# A nanobody against a DUF4248 protein, change by change

Our target is a DUF4248 domain-containing protein from an uncultured Bacteroides species. The site we are looking at brings together its N-terminal strand, a few helical and loop residues, and its C-terminal tail.

Here is the target sequence: MIQEKETKKYPYMGCYLFTKVAAMYFSTYTRADVCKRCFIEKIEEDKELYEKLKATEFTVTNKYVTPKQMSLIIEYWGIPYGI

And here is the starting binder, a 121-residue nanobody: QVQLVESGGRLVQTGGSLRLSCAASGDTSGLIAEGWFRQAPGKEREFVAAIGKRIGNPYYADSVAGRFTISRDNAKNTVALQMNSLKPEDTAIYYCAARFRLPPGTYVIYWGQGTQVTVSS

Predicted structure:
Amino acid sequence: MIQEKETKKYPYMGCYLFTKVAAMYFSTYTRADVCKRCFIEKIEEDKELYEKLKATEFTVTNKYVTPKQMSLIIEYWGIPYGI
Amino acid sequence: QVQLVESGGRLVQTGGSLRLSCAASGDTSGLIAEGWFRQAPGKEREFVAAIGKRIGNPYYADSVAGRFTISRDNAKNTVALQMNSLKPEDTAIYYCAARFRLPPGTYVIYWGQGTQVTVSS
């Protein structure tokens, strides 16, 4: 059975507040501090992604996520509110 | 290549429940996320629910939130959609979809053939 597929490139992403990225990925929580904590924990648990992020000067204390960092996160975790 | 096979679609009454399943086979390395879309007659395909493989957080369309639950069995490479409190508006062909990472900076989405869900009043 031949299945339909679509090949696409990830879109260009601007800078995001660290807390905004956390809220997008962990939207089942209502408190921003909980979203941020979960985001940090999941990044630190994802060793492959975390090593690539650290090579871009990423730290979990940064206020912003750069376009390159956001592209890496999307590459590994997908786009929130979709697949 | 990857193949997605849906199952579980059938006729149910309003207020009823139904569980859809989607099995992925083939080379599943690079899998990022799986989800469900649906298409009713005369309408565009719409997002229903998704779940990411690496972080496991679910996402739902507003129209199904609170009634549908998506879950993933990583050992079996299956994803399920538990549909409760079904309404005639949920009648559609339900498609499983999966996003895979392709280096560098690209992705592919595979689609199943669909399973019919019909909710009678």

Every structure and binding effect you will meet is inferred by computation, not observed in an experiment. Residues are numbered sequentially along each chain, without an antibody numbering scheme. We compare each mutant with the best design so far, which we call the reference.

## I55V and Y59P

We begin with I55V and Y59P, both in CDR2, and predicted binding is weaker than that of the reference. In the starting binder, Ile55 rests against the target's Tyr25, Lys42 and Trp77, while Tyr59 lies on its Pro80 and Tyr81. Valine shortens one side chain, and proline removes a ring and restricts the backbone. The mutant cannot be placed reliably, so we have no new contacts to read and cannot blame either change alone. We keep the starting design.

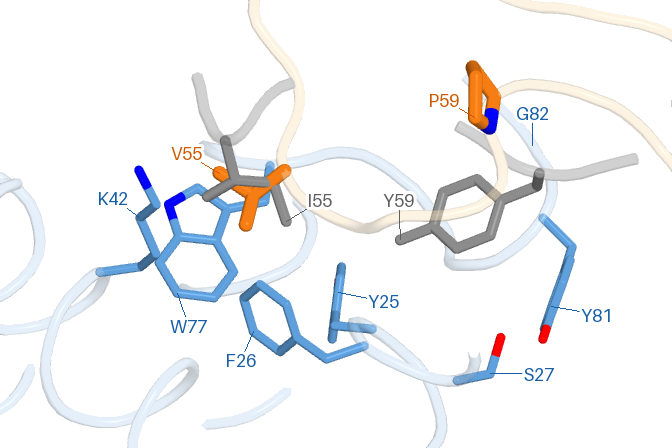
I55V and Y59P near the target's Tyr25, Lys42, Trp77 and Tyr81, with old side chains in gray, new ones in orange and target residues in blue. Here and below, any dashes link polar atoms that lie close in one sampled model; only those that persist from model to model count as bonds in the text.

## P58N

With P58N, predicted affinity stays level. The binder's Pro58, in CDR2, only grazes the target's Thr28, and asparagine similarly brushes Ser27 and Thr28. Next door, the binder's Asn57 loses its contacts with the target's Tyr25 and Phe26, at no apparent cost. Position 58 seems peripheral, and we leave the proline.

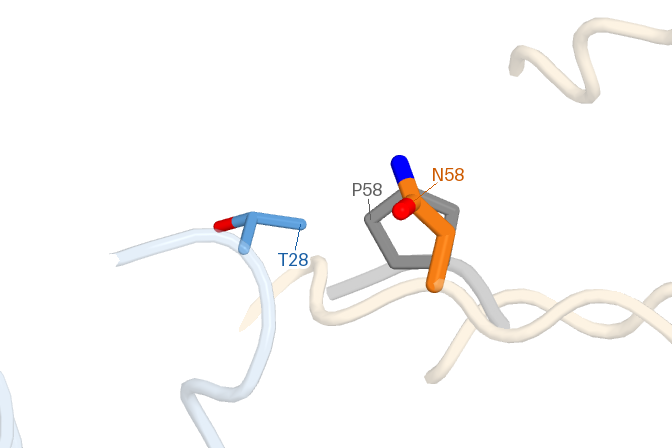
P58N beside the target's Thr28.

## I55Y and Y59V

Together, I55Y and Y59V are predicted to be strongly unfavorable for binding. Again, no dependable pose emerges. Tyrosine at binder position 55 may crowd the space by the target's Tyr25 and Trp77, or valine at 59 may be too short to cover its Pro80 and Tyr81. We cannot separate these possibilities, and we take neither change forward.

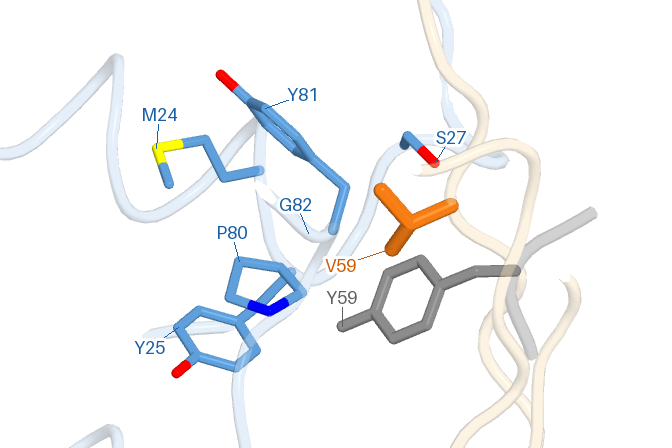
Y59V, with the target's Tyr25, Ser27, Pro80, Tyr81 and Gly82.

## R101E

When we model R101E, it looks like a major downgrade. The binder's Arg101, in CDR3, lies against the target's Glu75 and Tyr76. Glutamate would put a negative charge beside an acidic residue, so repulsion is a reasonable inference, though the mutant gives no trustworthy pose in which to check it. Arginine stays.

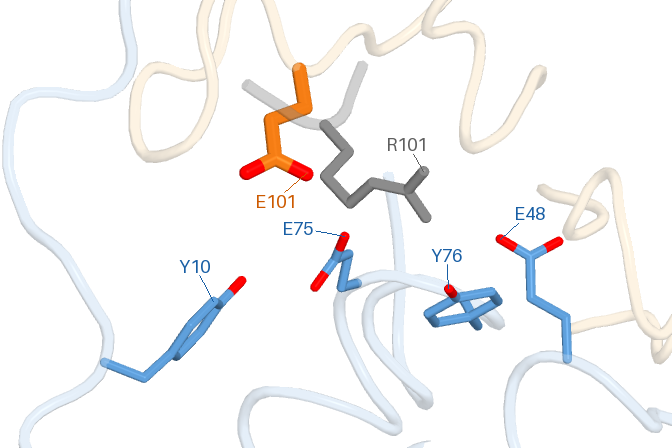
R101E near the target's Glu48, Glu75 and Tyr76.

## G52R

The predicted outcome of G52R is a gain in binding. The binder's Gly52, in CDR2, has no side chain and no consistent contact. Arginine reaches across to lie against the target's Tyr25 and Pro80, and hydrogen bonds to the backbone of Ile79 and Pro80. Notice how it suits this spot: its long stem can cover ring surfaces while its tip donates to backbone carbonyls. The binder's Arg101 also gains a hydrogen bond to the target's Tyr76. This mutant becomes our reference.

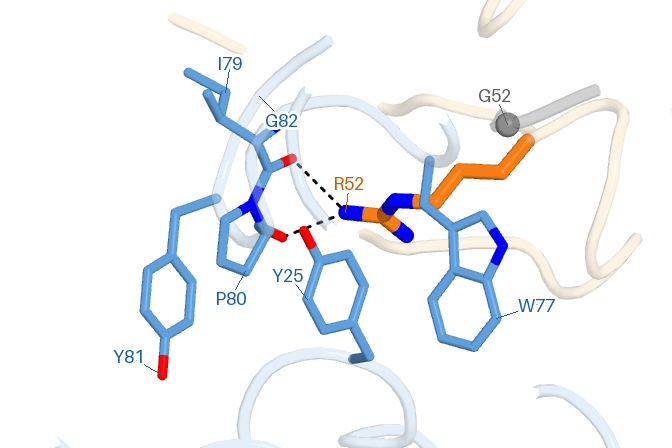
G52R among the target's Tyr25, Trp77, Ile79 and Pro80.

## A50Y

With A50Y, the binder underperforms the reference in the prediction. Its Ala50, in CDR2, is only just in touch with the target's last residues, Gly82 and Ile83. Tyrosine presses against both and hydrogen bonds to the Gly82 backbone. But the binder's Ala33 loses the target's Ile83, and its Phe47 loses Gly82. The ring probably pushes the tail away from its existing partners, so we keep alanine.

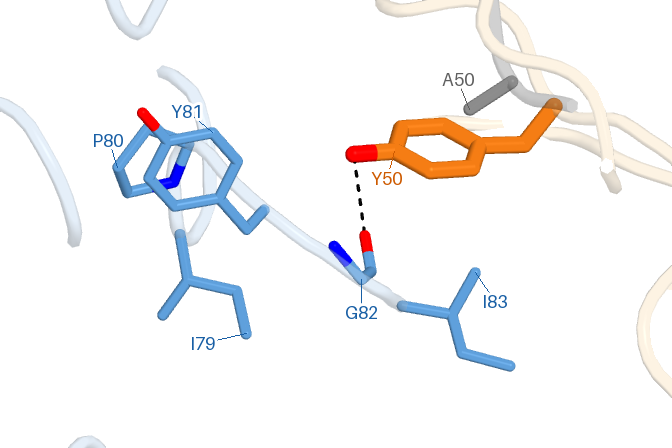
A50Y beside the target's tail, from Ile79 to Ile83.

## Y107V

Next comes Y107V, whose computed binding is on par with the reference. The binder's Tyr107, in CDR3, pairs backbone to backbone with the target's Lys8 and leans on Lys8 and Tyr10. Valine pairs with the target's Glu6 instead, and the binder's Arg99 gains a salt bridge to that same glutamate. The loop seems to find an equivalent arrangement along the strand. We retain tyrosine.

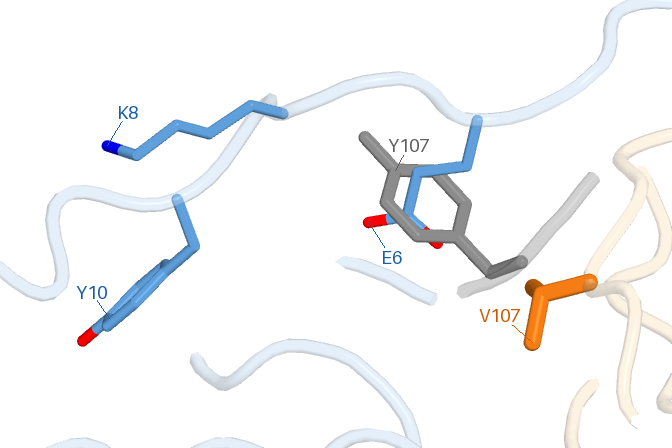
Y107V with the target's Glu6, Lys8 and Tyr10.

## I32E and A97L

For the mutant carrying I32E and A97L, predicted affinity falls. The binder's Ile32, in CDR1, sits against the target's Tyr76 and Trp77, whereas glutamate hardly reaches Tyr76. In CDR3, leucine at 97 makes fuller contact with the target's Ile83 than alanine does. Meanwhile, the binder's Arg101 loses its salt bridge to the target's Glu75 and its hydrogen bond to Tyr76. An acid may be unwelcome near Glu75, but neither change is tested alone. Both are set aside.

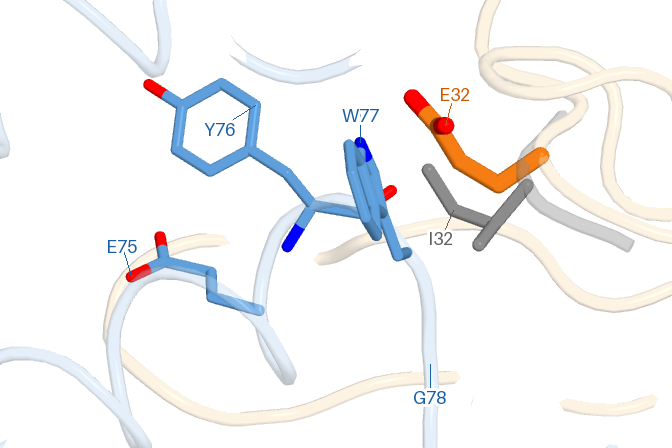
I32E facing the target's Glu75, Tyr76, Trp77 and Gly78.

## I109T

I109T is predicted to be unfavorable for binding. The binder's Ile109, in CDR3, pairs through its backbone with the target's Glu6, and threonine pairs with Glu4 instead. The binder's Tyr107 picks up Glu6, while its Ile32 and Asn57 lose the target's Tyr76 and Phe26, respectively. Perhaps the smaller, polar side chain lets the strand slip, but the contacts do not establish the cause. Isoleucine remains.

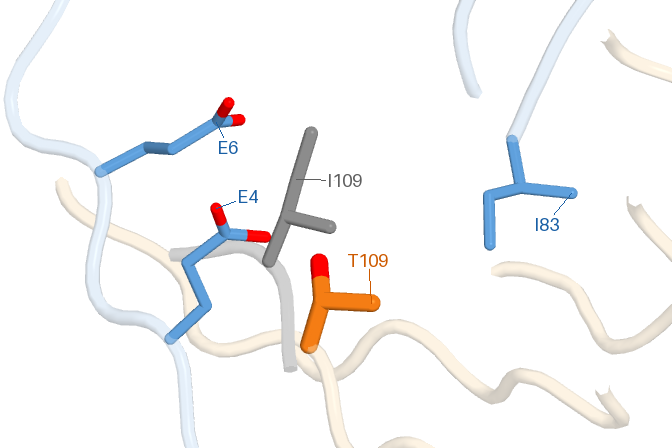
I109T with the target's Glu4, Glu6 and Ile83.

## I32K

Modelled on this reference, I32K looks like a downgrade. Where the binder's isoleucine rests on the target's Tyr76 and Trp77, lysine merely skims Glu75 and Tyr76. The pose shifts, and the binder's Arg101 loses its hold on Tyr76. In this setting, lysine apparently gives up hydrophobic contact without finding a firm polar partner. The reference is unchanged.

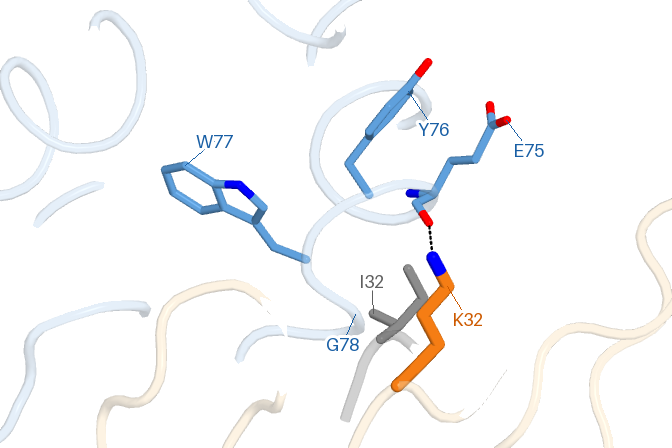
I32K beside the target's Glu75, Tyr76 and Trp77.

## N57I and T106E

The computed outcome of N57I with T106E is a gain in binding. In CDR2, the binder's Asn57 hydrogen bonds to the backbone of the target's Tyr25 and touches Phe26. Isoleucine gives up that bond but nestles against Phe26 and Lys42, a sensible match for an aromatic ring and a lysine's nonpolar stem. In CDR3, Thr106 lies against the target's Lys8 and Lys9, and glutamate forms a salt bridge with Lys9. The binder's Tyr59 also moves from the target's Tyr81 to Gly82, and its Ile32 loses Tyr76. Either change could be responsible for the gain, and both enter the reference.

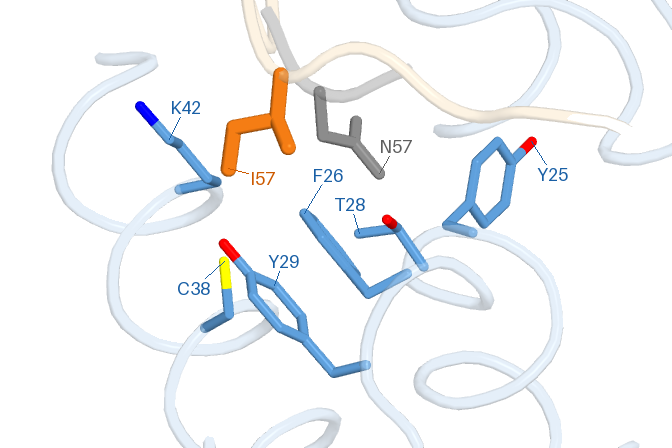
N57I near the target's Tyr25, Phe26 and Lys42.

## A33R

With A33R, the binder is predicted to fall far short of the reference. Its Ala33, in CDR1, tucks against the target's terminal Ile83. With arginine there, no convincing pose is found. Most likely a long, charged side chain cannot fit where a methyl group meets the tail. We keep alanine.

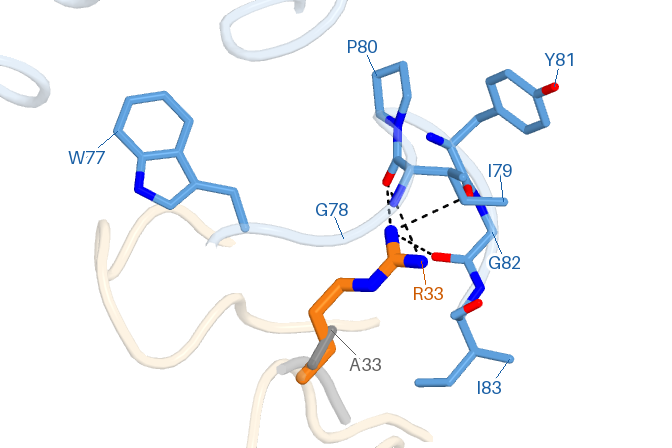
A33R beside the target's residues Trp77 through Ile83.

## I32K with Ile57 and Glu106 in place

We return to I32K, and its predicted binding is stronger than that of the current reference. Here the binder's Ile32 touches only the target's Trp77. Lysine hydrogen bonds to the backbone of the target's Glu75 and lies against Gly78, at the end of a helix, where free carbonyls tend to welcome a positive group. The binder's Tyr107 gains a hydrogen bond to the backbone of the target's Ile74, while its Leu4 lets go of the target's Gln3.

So the same change gives opposite results in different backgrounds. Plausibly, isoleucine now has less to lose and lysine can reach a partner. This mutant becomes the reference.

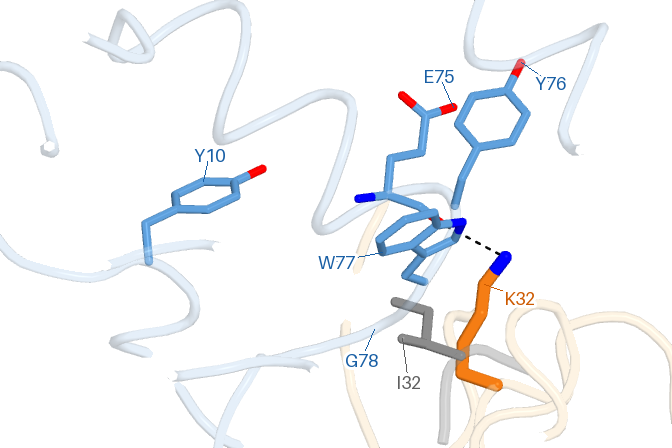
I32K with the target's Glu75, Trp77 and Gly78.

## R101N and Y107V

With R101N and Y107V together, predicted affinity falls. The binder's Arg101 rests on the target's Glu75, and its Tyr107 both touches Ile74 and bonds to its backbone. In the mutant, Asn101 takes over bonding to Ile74, while Val107 pairs with the target's Lys8 and touches Tyr10 and Ile79. Farther away, the binder's Ala33 and Phe37 lose the target's Ile83, suggesting a looser grip on the tail. This mutant alone cannot tell us which change matters, and we adopt neither.

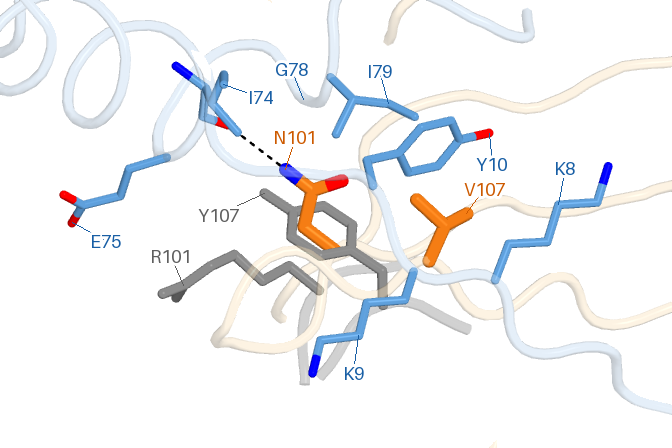
Y107V and R101N among the target's Lys8, Tyr10, Ile74, Glu75 and Ile79.

## E34I and Y59W

The pair E34I and Y59W is predicted to be neutral for binding. Binder position 34, in CDR1, scarcely meets the target's Ile83 with either side chain. Tryptophan at 59 trades tyrosine's contact and hydrogen bond with the target's Gly82 for contact with Ile83. The binder's Arg52 moves from the target's Pro80 to the Gly82 backbone. These exchanges may simply balance, and the reference stands.

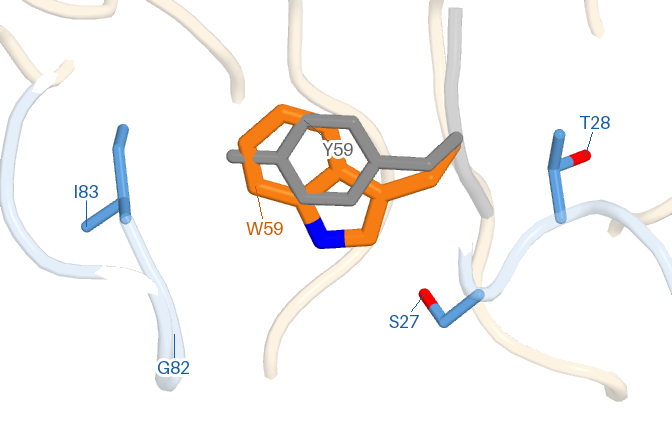
Y59W near the target's Thr28, Gly82 and Ile83.

## Y107V with Lys32 in place

Modelled alone on this reference, Y107V looks like a severe downgrade. The binder's Tyr107 holds the target's Ile74, but valine goes to Glu6 and pairs with its backbone. The binder's Lys32 also loses the target's Glu75 and Gly78. Recall that this change is neutral in the earlier background, where tyrosine lies along the strand. Now that it reaches the helix, it appears to support an arrangement that valine cannot maintain. Tyrosine stays.

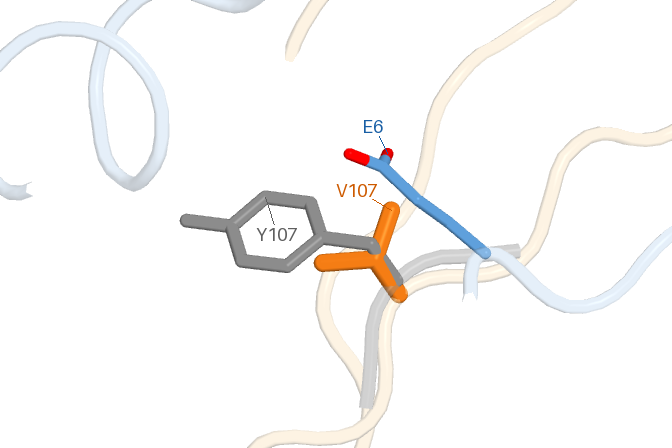
Y107V near the target's Glu6, with the old binder laid onto the new pose.

## R101N

The predicted outcome of R101N alone is no real change in binding. In place of arginine's contact with the target's Glu75, asparagine hydrogen bonds to the Glu75 backbone and to Tyr10. That may offset the binder's Lys32 losing Glu75 and Gly78. So position 101 seems to tolerate a neutral polar residue, and Y107V is the likelier cause of the loss when the two are combined. We keep arginine.

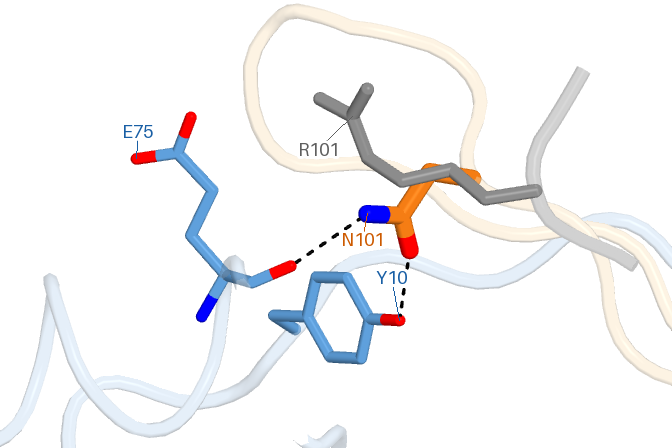
R101N with the target's Tyr10 and Glu75.

## A50Y on the current reference

With A50Y, the binder is computed to underperform this reference too. Its Ala50 now sits against the target's Ile83, and tyrosine covers both Gly82 and Ile83. But the binder's Arg52 loses its packing against the target's Pro80, and its Tyr59 loses the hydrogen bond to Gly82. As before, extra bulk seems to disturb the neighbors around the tail, and alanine stays.

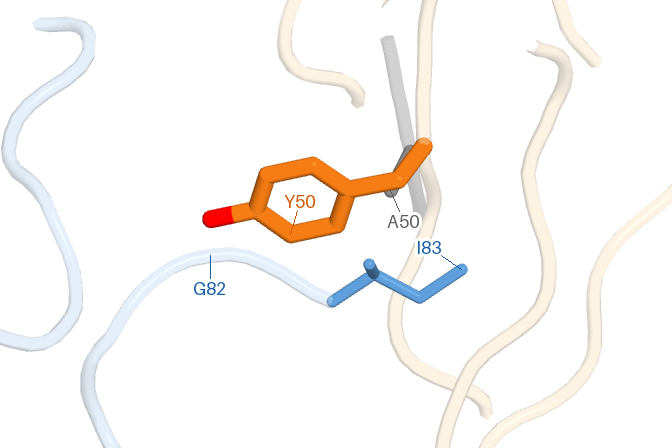
A50Y beside the target's Gly82 and Ile83.

## The resulting design

The best design overall carries I32K, G52R, N57I and T106E. It is predicted to bind far better than the starting nanobody, and its modelled interface is a confident one.

Here is its sequence: QVQLVESGGRLVQTGGSLRLSCAASGDTSGLKAEGWFRQAPGKEREFVAAIRKRIGIPYYADSVAGRFTISRDNAKNTVALQMNSLKPEDTAIYYCAARFRLPPGEYVIYWGQGTQVTVSS

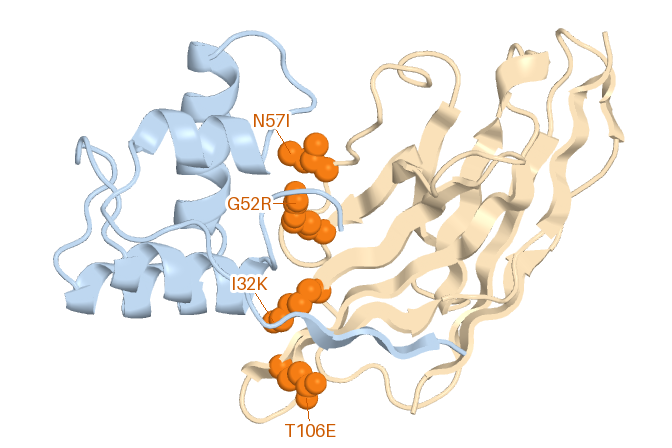
The whole final complex, with the target in pale blue, the binder in pale orange and the side chains that differ from the start as orange spheres.

## What this target wants

First, the predictions favor a close fit around the target's tail. The binder's Ala33, Phe37, Ala50 and Arg99 surround the target's Ile83, while its Phe47 and Tyr59 meet Gly82. Keep positions 33 and 50 small, and keep a long hydrogen bond donor at 52, where arginine reaches the backbone of the target's Ile79 and Pro80.

Second, they favor nonpolar side chains, the binder's Ile55 and Ile57, against the patch formed by the target's Tyr25, Phe26, Lys42 and Trp77, with the binder's Arg54 bridging to the target's Asp46. Be cautious about changing 55 and 59 together, although neither is tested alone.

Third, around the target's Ile74 and Glu75, they favor donors: the binder's Lys32 and Tyr107, whose value depends on the background, and arginine or asparagine at 101. Avoid an acid at 101, and avoid valine at 107 once tyrosine engages the helix.

Along the N-terminal strand, the models favor keeping the binder's Ile109, which pairs with the target's Glu4, alongside Arg99 bridging to the target's Glu6. The binder's Glu106 ends up against the target's Lys5, without its earlier salt bridge to Lys9. Contacts move as the design changes, so judge each side chain in the company of its current neighbors.